Q: What surface of the target does this nanobody cover? The target is a calponin-homology (CH) domain-containing protein.
Target: MRLTDKTISTSLPVVDLIDAIQPGSINYDLVKTGSLSDEDKHENAKYAVSMARRIGARVYALPDDLVEVKPKMVMTVFACLMGRGMKV
Starting nanobody: DVQLVESGGGSVQAGGSLRLSCAASGRTFGILASAWFRQAPGKEREFVVAIFRKIDAPSYADSVKGRFTISVDNAKDTVYLQMNSLKPEDTAVYYCAALGRGPYTGRVEPYWGLGTQVTVSS

Co-folded model of the target and the binder:
């Protein structure tokens, strides 16, 4: 699967990264998949931002920053999560 | 699955330049984003820069903005960090990182290199 603005706008890569950092932290029953409406994307983004903060990442991005794929904000979310996952 | 090897570290005087390389091997077509982090002695690992491999929109930490440049050579599966105007506070172990899809789940996972030392003397 290629990285595209459409893939990022679903927030699935962010959700997947959260679960990779802290396995079991994501309830995938709450995550929308398949053909997503704009509302589905917004709900995924809200869940992703909320869960990133819950596992300790200092995320300042808003859900709309993920849905709209604002490059700097998306990358800061990934950077915060990657930094949280590396505690060595 | 994905292996990252950093090189290009070393010692340099303040004001100097170094170019770090991060060679990726294994399932490299699954890499979504690449990044550099660094860790100075006694400090937590900090973000330096990240870039999506297919969306050329790098994001830099404020402390390195204007001095460091990330670039990607897709043909060699190698990411570079050009570090100019180096300062003693840039002294750290620099780690290459990547976000890629795991081979079995297809979910995004982080991968890390072992790091390369950069020492900047005044």
């Amino acid at each position: 699967m290629r990285l595209t603005d459409k893939t990022i706008s679903t927030s699935l890569p962010v959700v997947d990264l959260i679960d990779a950092i802290q396995p079991g932290s994501i309830n995938y029953d709450l995550v929308k998949t398949g053909s997503l409406s704009d509302e589905d994307k917004h709900e995924n983004a809200k869940y992703a931002v909320s869960m990133a903060r819950r596992i300790g990442a200092r995320v300042y991005a808003l859900p709309d920053d993920l849905v709209e794929v604002k490059p700097k904000m998306v990358m800061t979310v990934f950077a915060c999560l990657m930094g949280r996952g590396m505690k060595v | 699955d994905v292996q990252l090897v950093e090189s290009g570290g070393g010692s340099v005087q303040a004001g100097g330049s170094l170019r770090l390389s991060c060679a990726a091997s294994g399932r490299t077509f699954g890499i979504l984003a690449s990044a550099w982090f660094r860790q100075a002695p006694g400090k937590e690992r900090e973000f330096v820069v990240a870039i999506f491999r297919k969306i050329d929109a790098p994001s830099y930490a404020d402390s390195v903005k204007g001095r460091f440049t990330i670039s990607v050579d897709n043909a060699k599966d190698t990411v570079y960090l050009q570090m100019n105007s180096l300062k003693p506070e840039d002294t750290a172990v620099y780690y290459c990182a990547a976000l890629g899809r795991g081979p079995y789940t297809g979910r995004v996972e982080p991968y890390w290199g072992l790091g390369t030392q950069v020492t900047v003397s005044s």

A: A mostly helical, hydrophobic patch that includes target Leu17, Met75, Phe78, Ala79, Met82 and Met86, along with acidic Asp16 and Asp19. Numbering is sequential along each chain. All structures and binding effects here are predicted, not measured.

Q: Do the binder mutations Arg101→Asn, Arg107→His and Pro110→Phe together raise, lower or preserve binding?

A: They lower predicted binding, so the start remains the baseline. Binder Arg107 had a salt bridge to target Asp19, Pro110 touched target Leu17, and Arg101 made little contact. The mutant cannot be placed reliably, leaving the cause unclear.

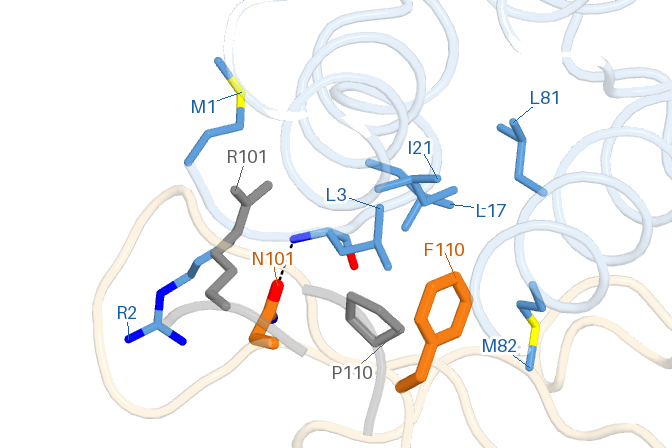
Pro110→Phe and Arg101→Asn near target Leu3, Leu17 and Met82, with old side chains gray, new ones orange and target residues blue. Dashes in these pictures mark polar contacts in a single prediction; the discussion ignores those that don't recur across predictions.

Q: What happens with Ala33→Ile and Lys54→Ser?

A: Predicted binding goes up, and both are kept. In CDR1, Ala33 had no stable contact, whereas isoleucine reaches target Met75 and Phe78, plausibly filling a hydrophobic gap. Position 54 only grazes the target either way, but could share the credit.

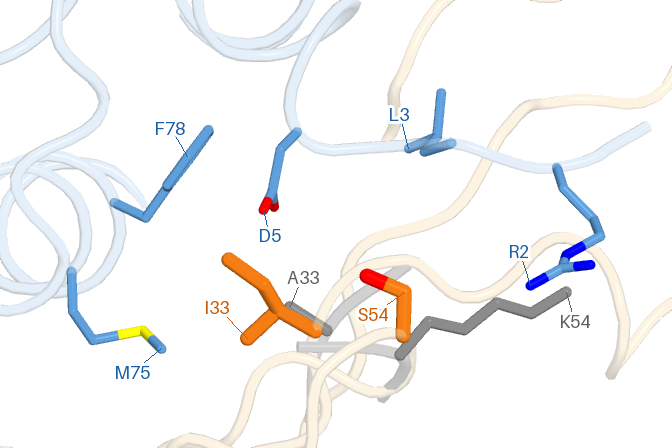
Lys54→Ser and Ala33→Ile near target Leu3, Met75 and Phe78.

Q: Would Gly30→Leu, Ser59→Gly and Pro110→Arg loosen the grip?

A: Yes, the modelled grip loosens. Leu30 reaches target Arg2, and Arg110 hydrogen-bonds to the target backbone at Met82 and Arg84. But binder positions 59 and 33 lose their packing against target Met75, which may outweigh those gains.

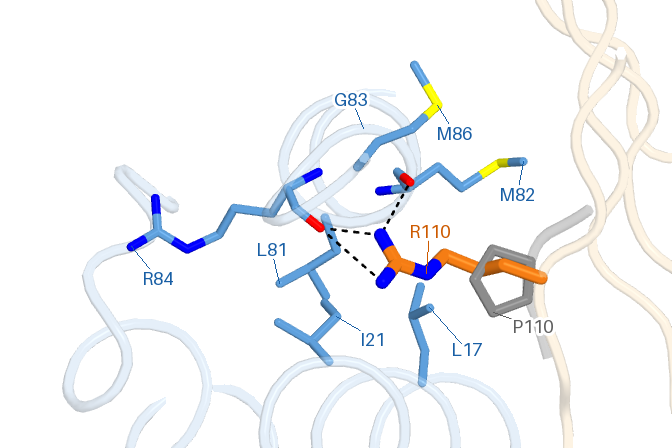
Pro110→Arg near target Leu17, Met82 and Arg84.

Q: Is Ala50→Gly better or worse than the baseline?

A: Better, by prediction, and it is kept. This CDR2 position gives up most of its contact with target Met75, while binder Phe47 picks up that methionine and binder Phe52 reaches target Phe78. Removing the methyl group may let these rings settle.

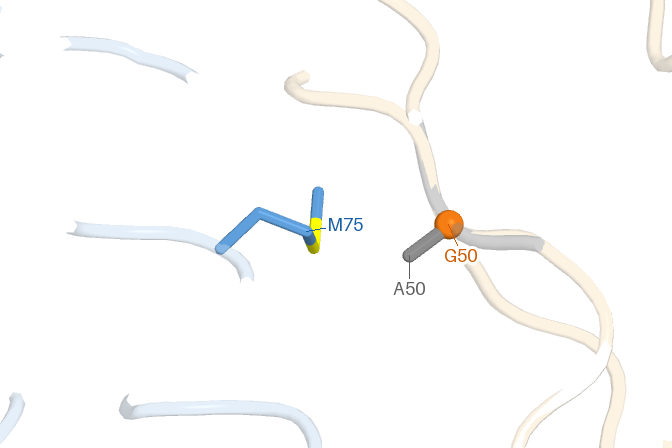
Ala50→Gly beside target Met75.

Q: Do Gly50→Ala and Arg101→Phe raise, lower or preserve binding?

A: They lower computed binding. Phe101 rests against target Thr7, which arginine only brushed. Alanine returns to target Met75, and the contacts just gained by binder Phe47 and Phe52 vanish, a plausible cause.

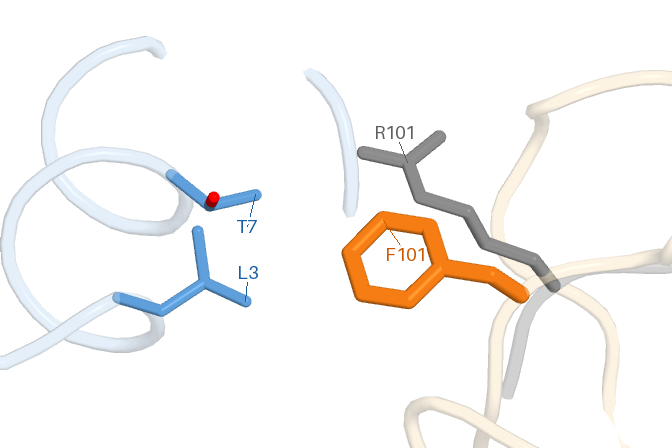
Arg101→Phe near target Leu3 and Thr7.

Q: What happens with Phe52→Asp?

A: Binding is expected to go down. The CDR2 ring lay against target Ile8, Pro71, Val74, Met75 and Phe78, whereas aspartate merely skims Met75. A short, charged side chain probably suits this nonpolar site poorly.

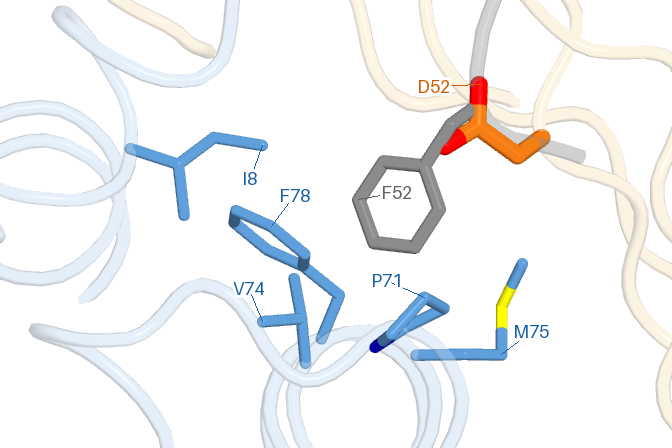
Phe52→Asp near target Ile8, Val74, Met75 and Phe78.

Q: Would a mutant with Ile51→Leu, Leu99→Val and Pro110→Ile lose grip?

A: No, its predicted grip is about the same, so the baseline stands. In CDR3, position 99 loses target Leu17 while position 110 adds target Met82, perhaps an even trade. Position 51 stays marginal.

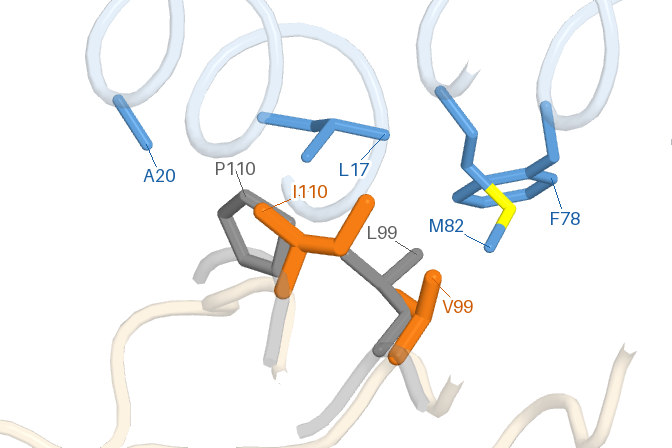
Pro110→Ile and Leu99→Val near target Leu17, Phe78 and Met82.

Q: Does Ala35→Phe leave binding better or worse?

A: Better in the prediction, and it joins the baseline. Alanine made no lasting contact, but the ring meets target Phe78, Ala79 and Met82. It likely fills a hydrophobic space, outweighing contacts lost by binder Phe47 and Phe52.

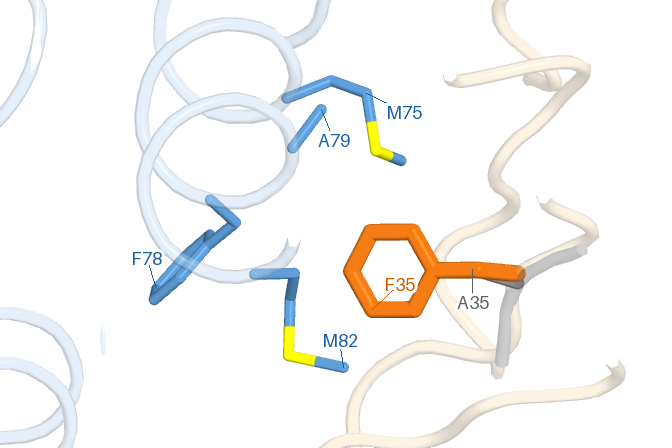
Ala35→Phe near target Phe78, Ala79 and Met82.

Q: Do Gly50→Leu and Arg107→Lys raise, lower or preserve binding?

A: They lower predicted binding. Lysine retains the salt bridge to target Asp19. Leucine gains contact with target Met75, but binder Ile33, Phe35 and Phe52 each lose some packing, suggesting that it disturbs its neighbours.

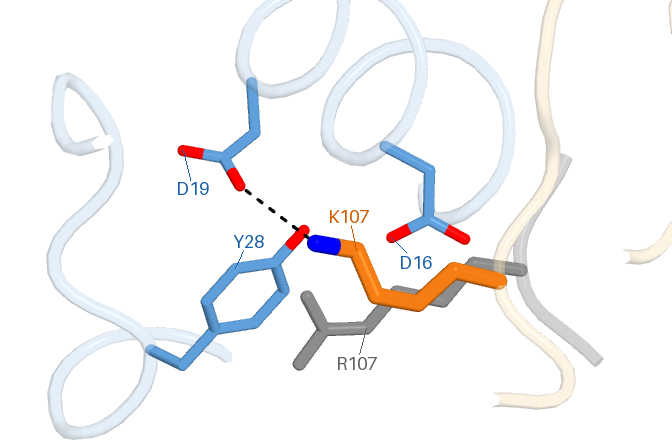
Arg107→Lys near target Asp16, Asp19 and Tyr28.

Q: What happens with Ile55→Tyr?

A: Computed binding stays put, as does the baseline. Isoleucine lay against target Arg2 and Leu3, while tyrosine only grazes target Asp5 and Pro71. New packing by binder Phe47 and Val108 may compensate.

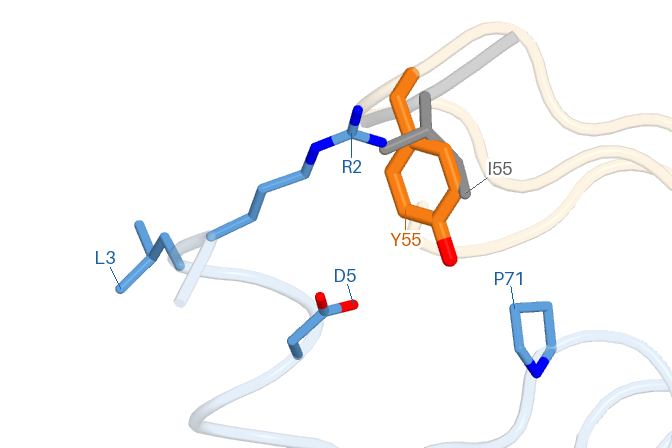
Ile55→Tyr near target Arg2, Leu3, Asp5 and Pro71.

Q: Would Arg107→Lys alone loosen the grip?

A: No, the modelled grip is about equal, and arginine stays. Lysine still touches target Asp16 but here loses Tyr28 and the Asp19 salt bridge, so those seem dispensable. This points to Leu50 as the liability in the earlier pair.

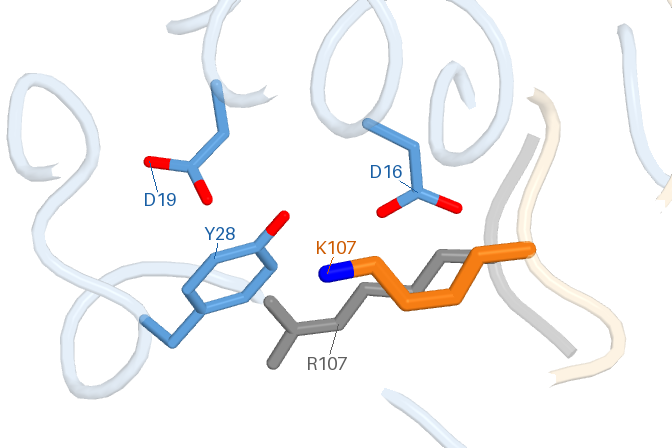
Arg107→Lys beside target Asp16, Asp19 and Tyr28.

Q: Is Phe35→Trp with Arg107→Val better or worse?

A: Worse, by prediction. Tryptophan keeps phenylalanine's contacts and adds target Met75. Valine loses target Asp19 and Tyr28, and binder Val108 loses its backbone hydrogen bond to target Asp16. Crowding at 35 or lost charge at 107 could be responsible.

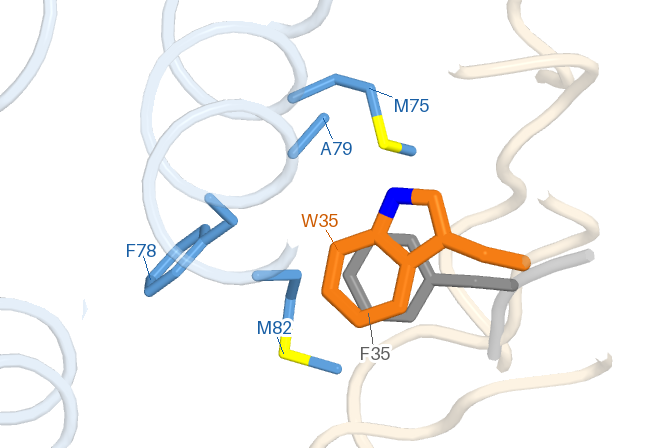
Phe35→Trp near target Met75, Phe78, Ala79 and Met82.

Q: Do Ile33→Phe, Phe35→Val and Leu99→Val raise, lower or preserve binding?

A: They roughly preserve predicted binding, and none is kept. Val35 hardly reaches the target, but Phe33 extends to target Ala79, and Val99 retains leucine's contacts. A ring at 33 may partly replace one at 35.

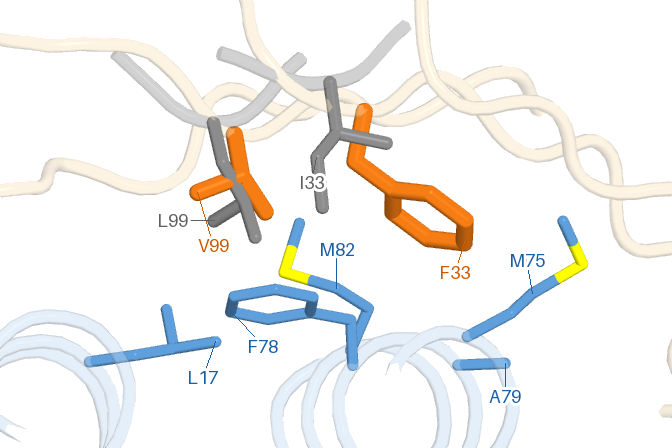
Leu99→Val and Ile33→Phe near target Leu17, Phe78 and Ala79.

Q: What happens with Ser59→Ala and Ala97→Lys?

A: Predicted binding falls sharply. Position 59 still touches target Met75. Ala97 only brushed target Met82, whereas lysine lies against both Met82 and Met86, and binder Trp112 loses its Met82 contact. A long, charged side chain among methionines is the likelier cause, though it is not tested alone.

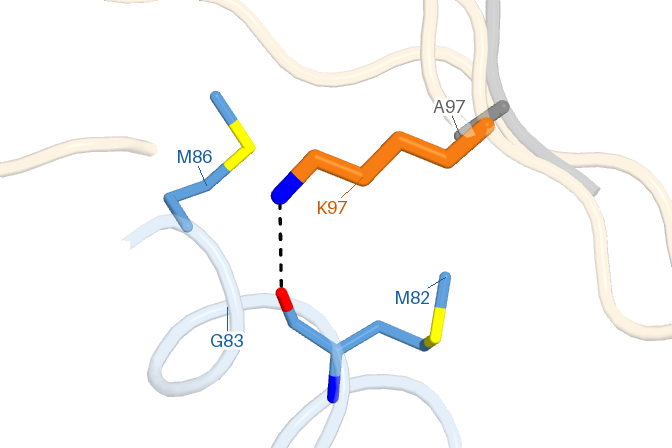
Ala97→Lys near target Met82, Gly83 and Met86.

Q: Would Leu32→Ile with Asp56→Leu lose grip?

A: No, the computed grip is about the same, and the baseline holds. Position 32 only grazes the target and 56 has no stable contact, before or after. New salt bridges from binder Arg101 and Arg107 to target Asp5 and Asp16, respectively, bring no evident gain.

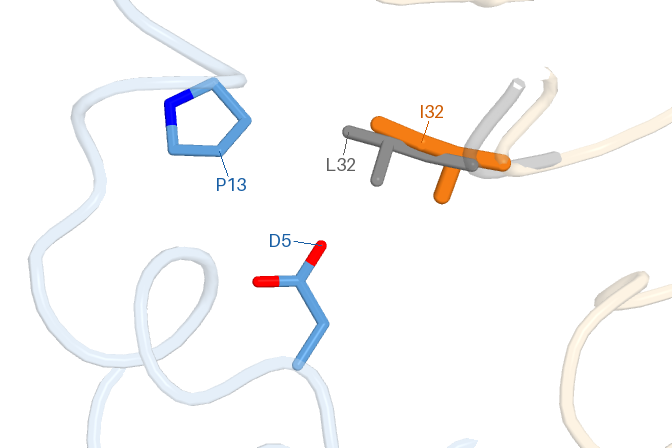
Leu32→Ile near target Asp5 and Pro13.

Q: Do Gly50→Ile, Ile55→Trp and Val108→Tyr leave binding better or worse?

A: Better in the prediction, and all are kept. Ile50 sits against target Met75. Trp55 keeps target Arg2, exchanges Leu3 for Val69, Pro71 and Met75, and hydrogen-bonds to target Asp5. Tyr108 adds target Thr7 to valine's contacts. Broader coverage may explain the gain, but no single mutation can be credited.

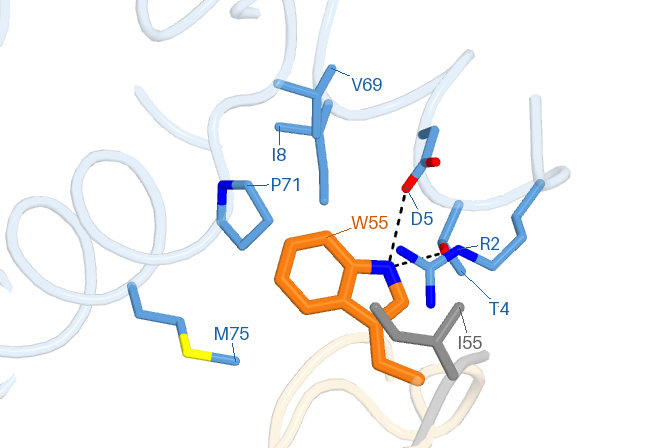
Ile55→Trp near target Arg2, Asp5, Val69, Pro71 and Met75.

Q: Do Phe35→Met, Ile50→Gln and Ser54→Arg raise, lower or preserve binding?

A: They lower predicted binding and are dropped. Met35 misses target Phe78, and Arg54 loses serine's hydrogen bond to target Thr4. Gln50 adds a hydrogen bond to the backbone of target Met75, apparently too little to compensate.

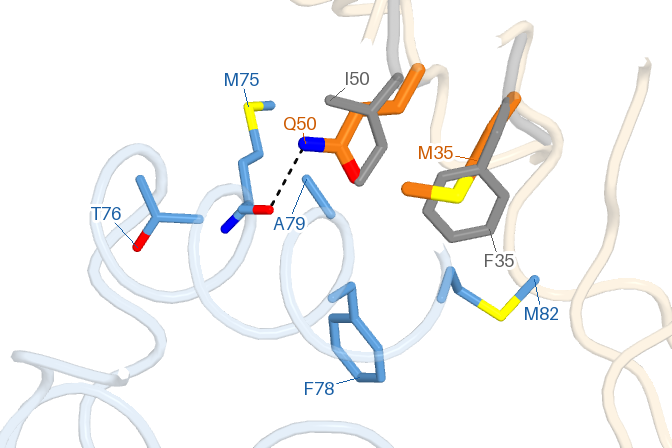
Phe35→Met and Ile50→Gln near target Met75, Phe78 and Met82.

Q: Which design comes out best overall?

A: The one carrying Ala33→Ile, Ala35→Phe, Ala50→Ile, Lys54→Ser, Ile55→Trp and Val108→Tyr. It is predicted to bind far better than the start, with a confidently modelled interface.
Its sequence: DVQLVESGGGSVQAGGSLRLSCAASGRTFGILISFWFRQAPGKEREFVVIIFRSWDAPSYADSVKGRFTISVDNAKDTVYLQMNSLKPEDTAVYYCAALGRGPYTGRYEPYWGLGTQVTVSS

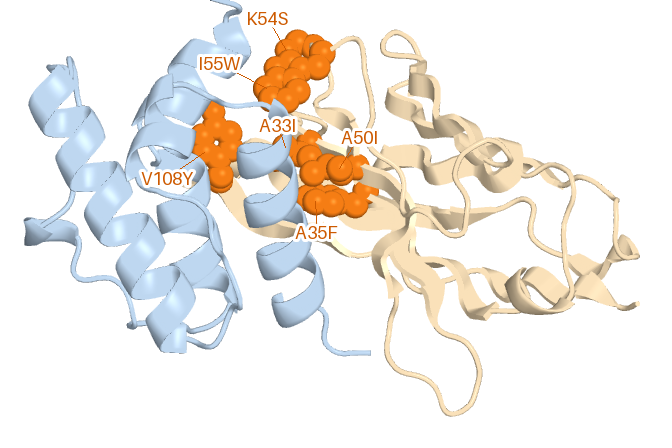
The whole final complex, with the target pale blue, the binder pale orange and side chains that differ from the start as orange spheres.

Q: So what does this target want from a binder?

A: The predictions favor fitted hydrophobic cover over target Met75, Phe78, Ala79 and Met82. Binder Phe35 and Phe52 have the clearest support, joined by Ile33, while framework Phe37, Tyr95 and Trp112 cover target Met86, and binder Leu99 and Pro110 cover target Leu17.

Binder position 50 seems to depend on shape and neighbours: glycine helps alone and isoleucine appears in an improved combination, but leucine seems to hurt. Around the patch, the favored design has serine at 54, aromatics at 55 and 108, and arginine at 107 facing the target's aspartates, where lysine is tolerated too.

The predictions argue against charge within the hydrophobic patch, as with aspartate at 52 and probably lysine at 97, and against giving up nonpolar packing for extra hydrogen bonds.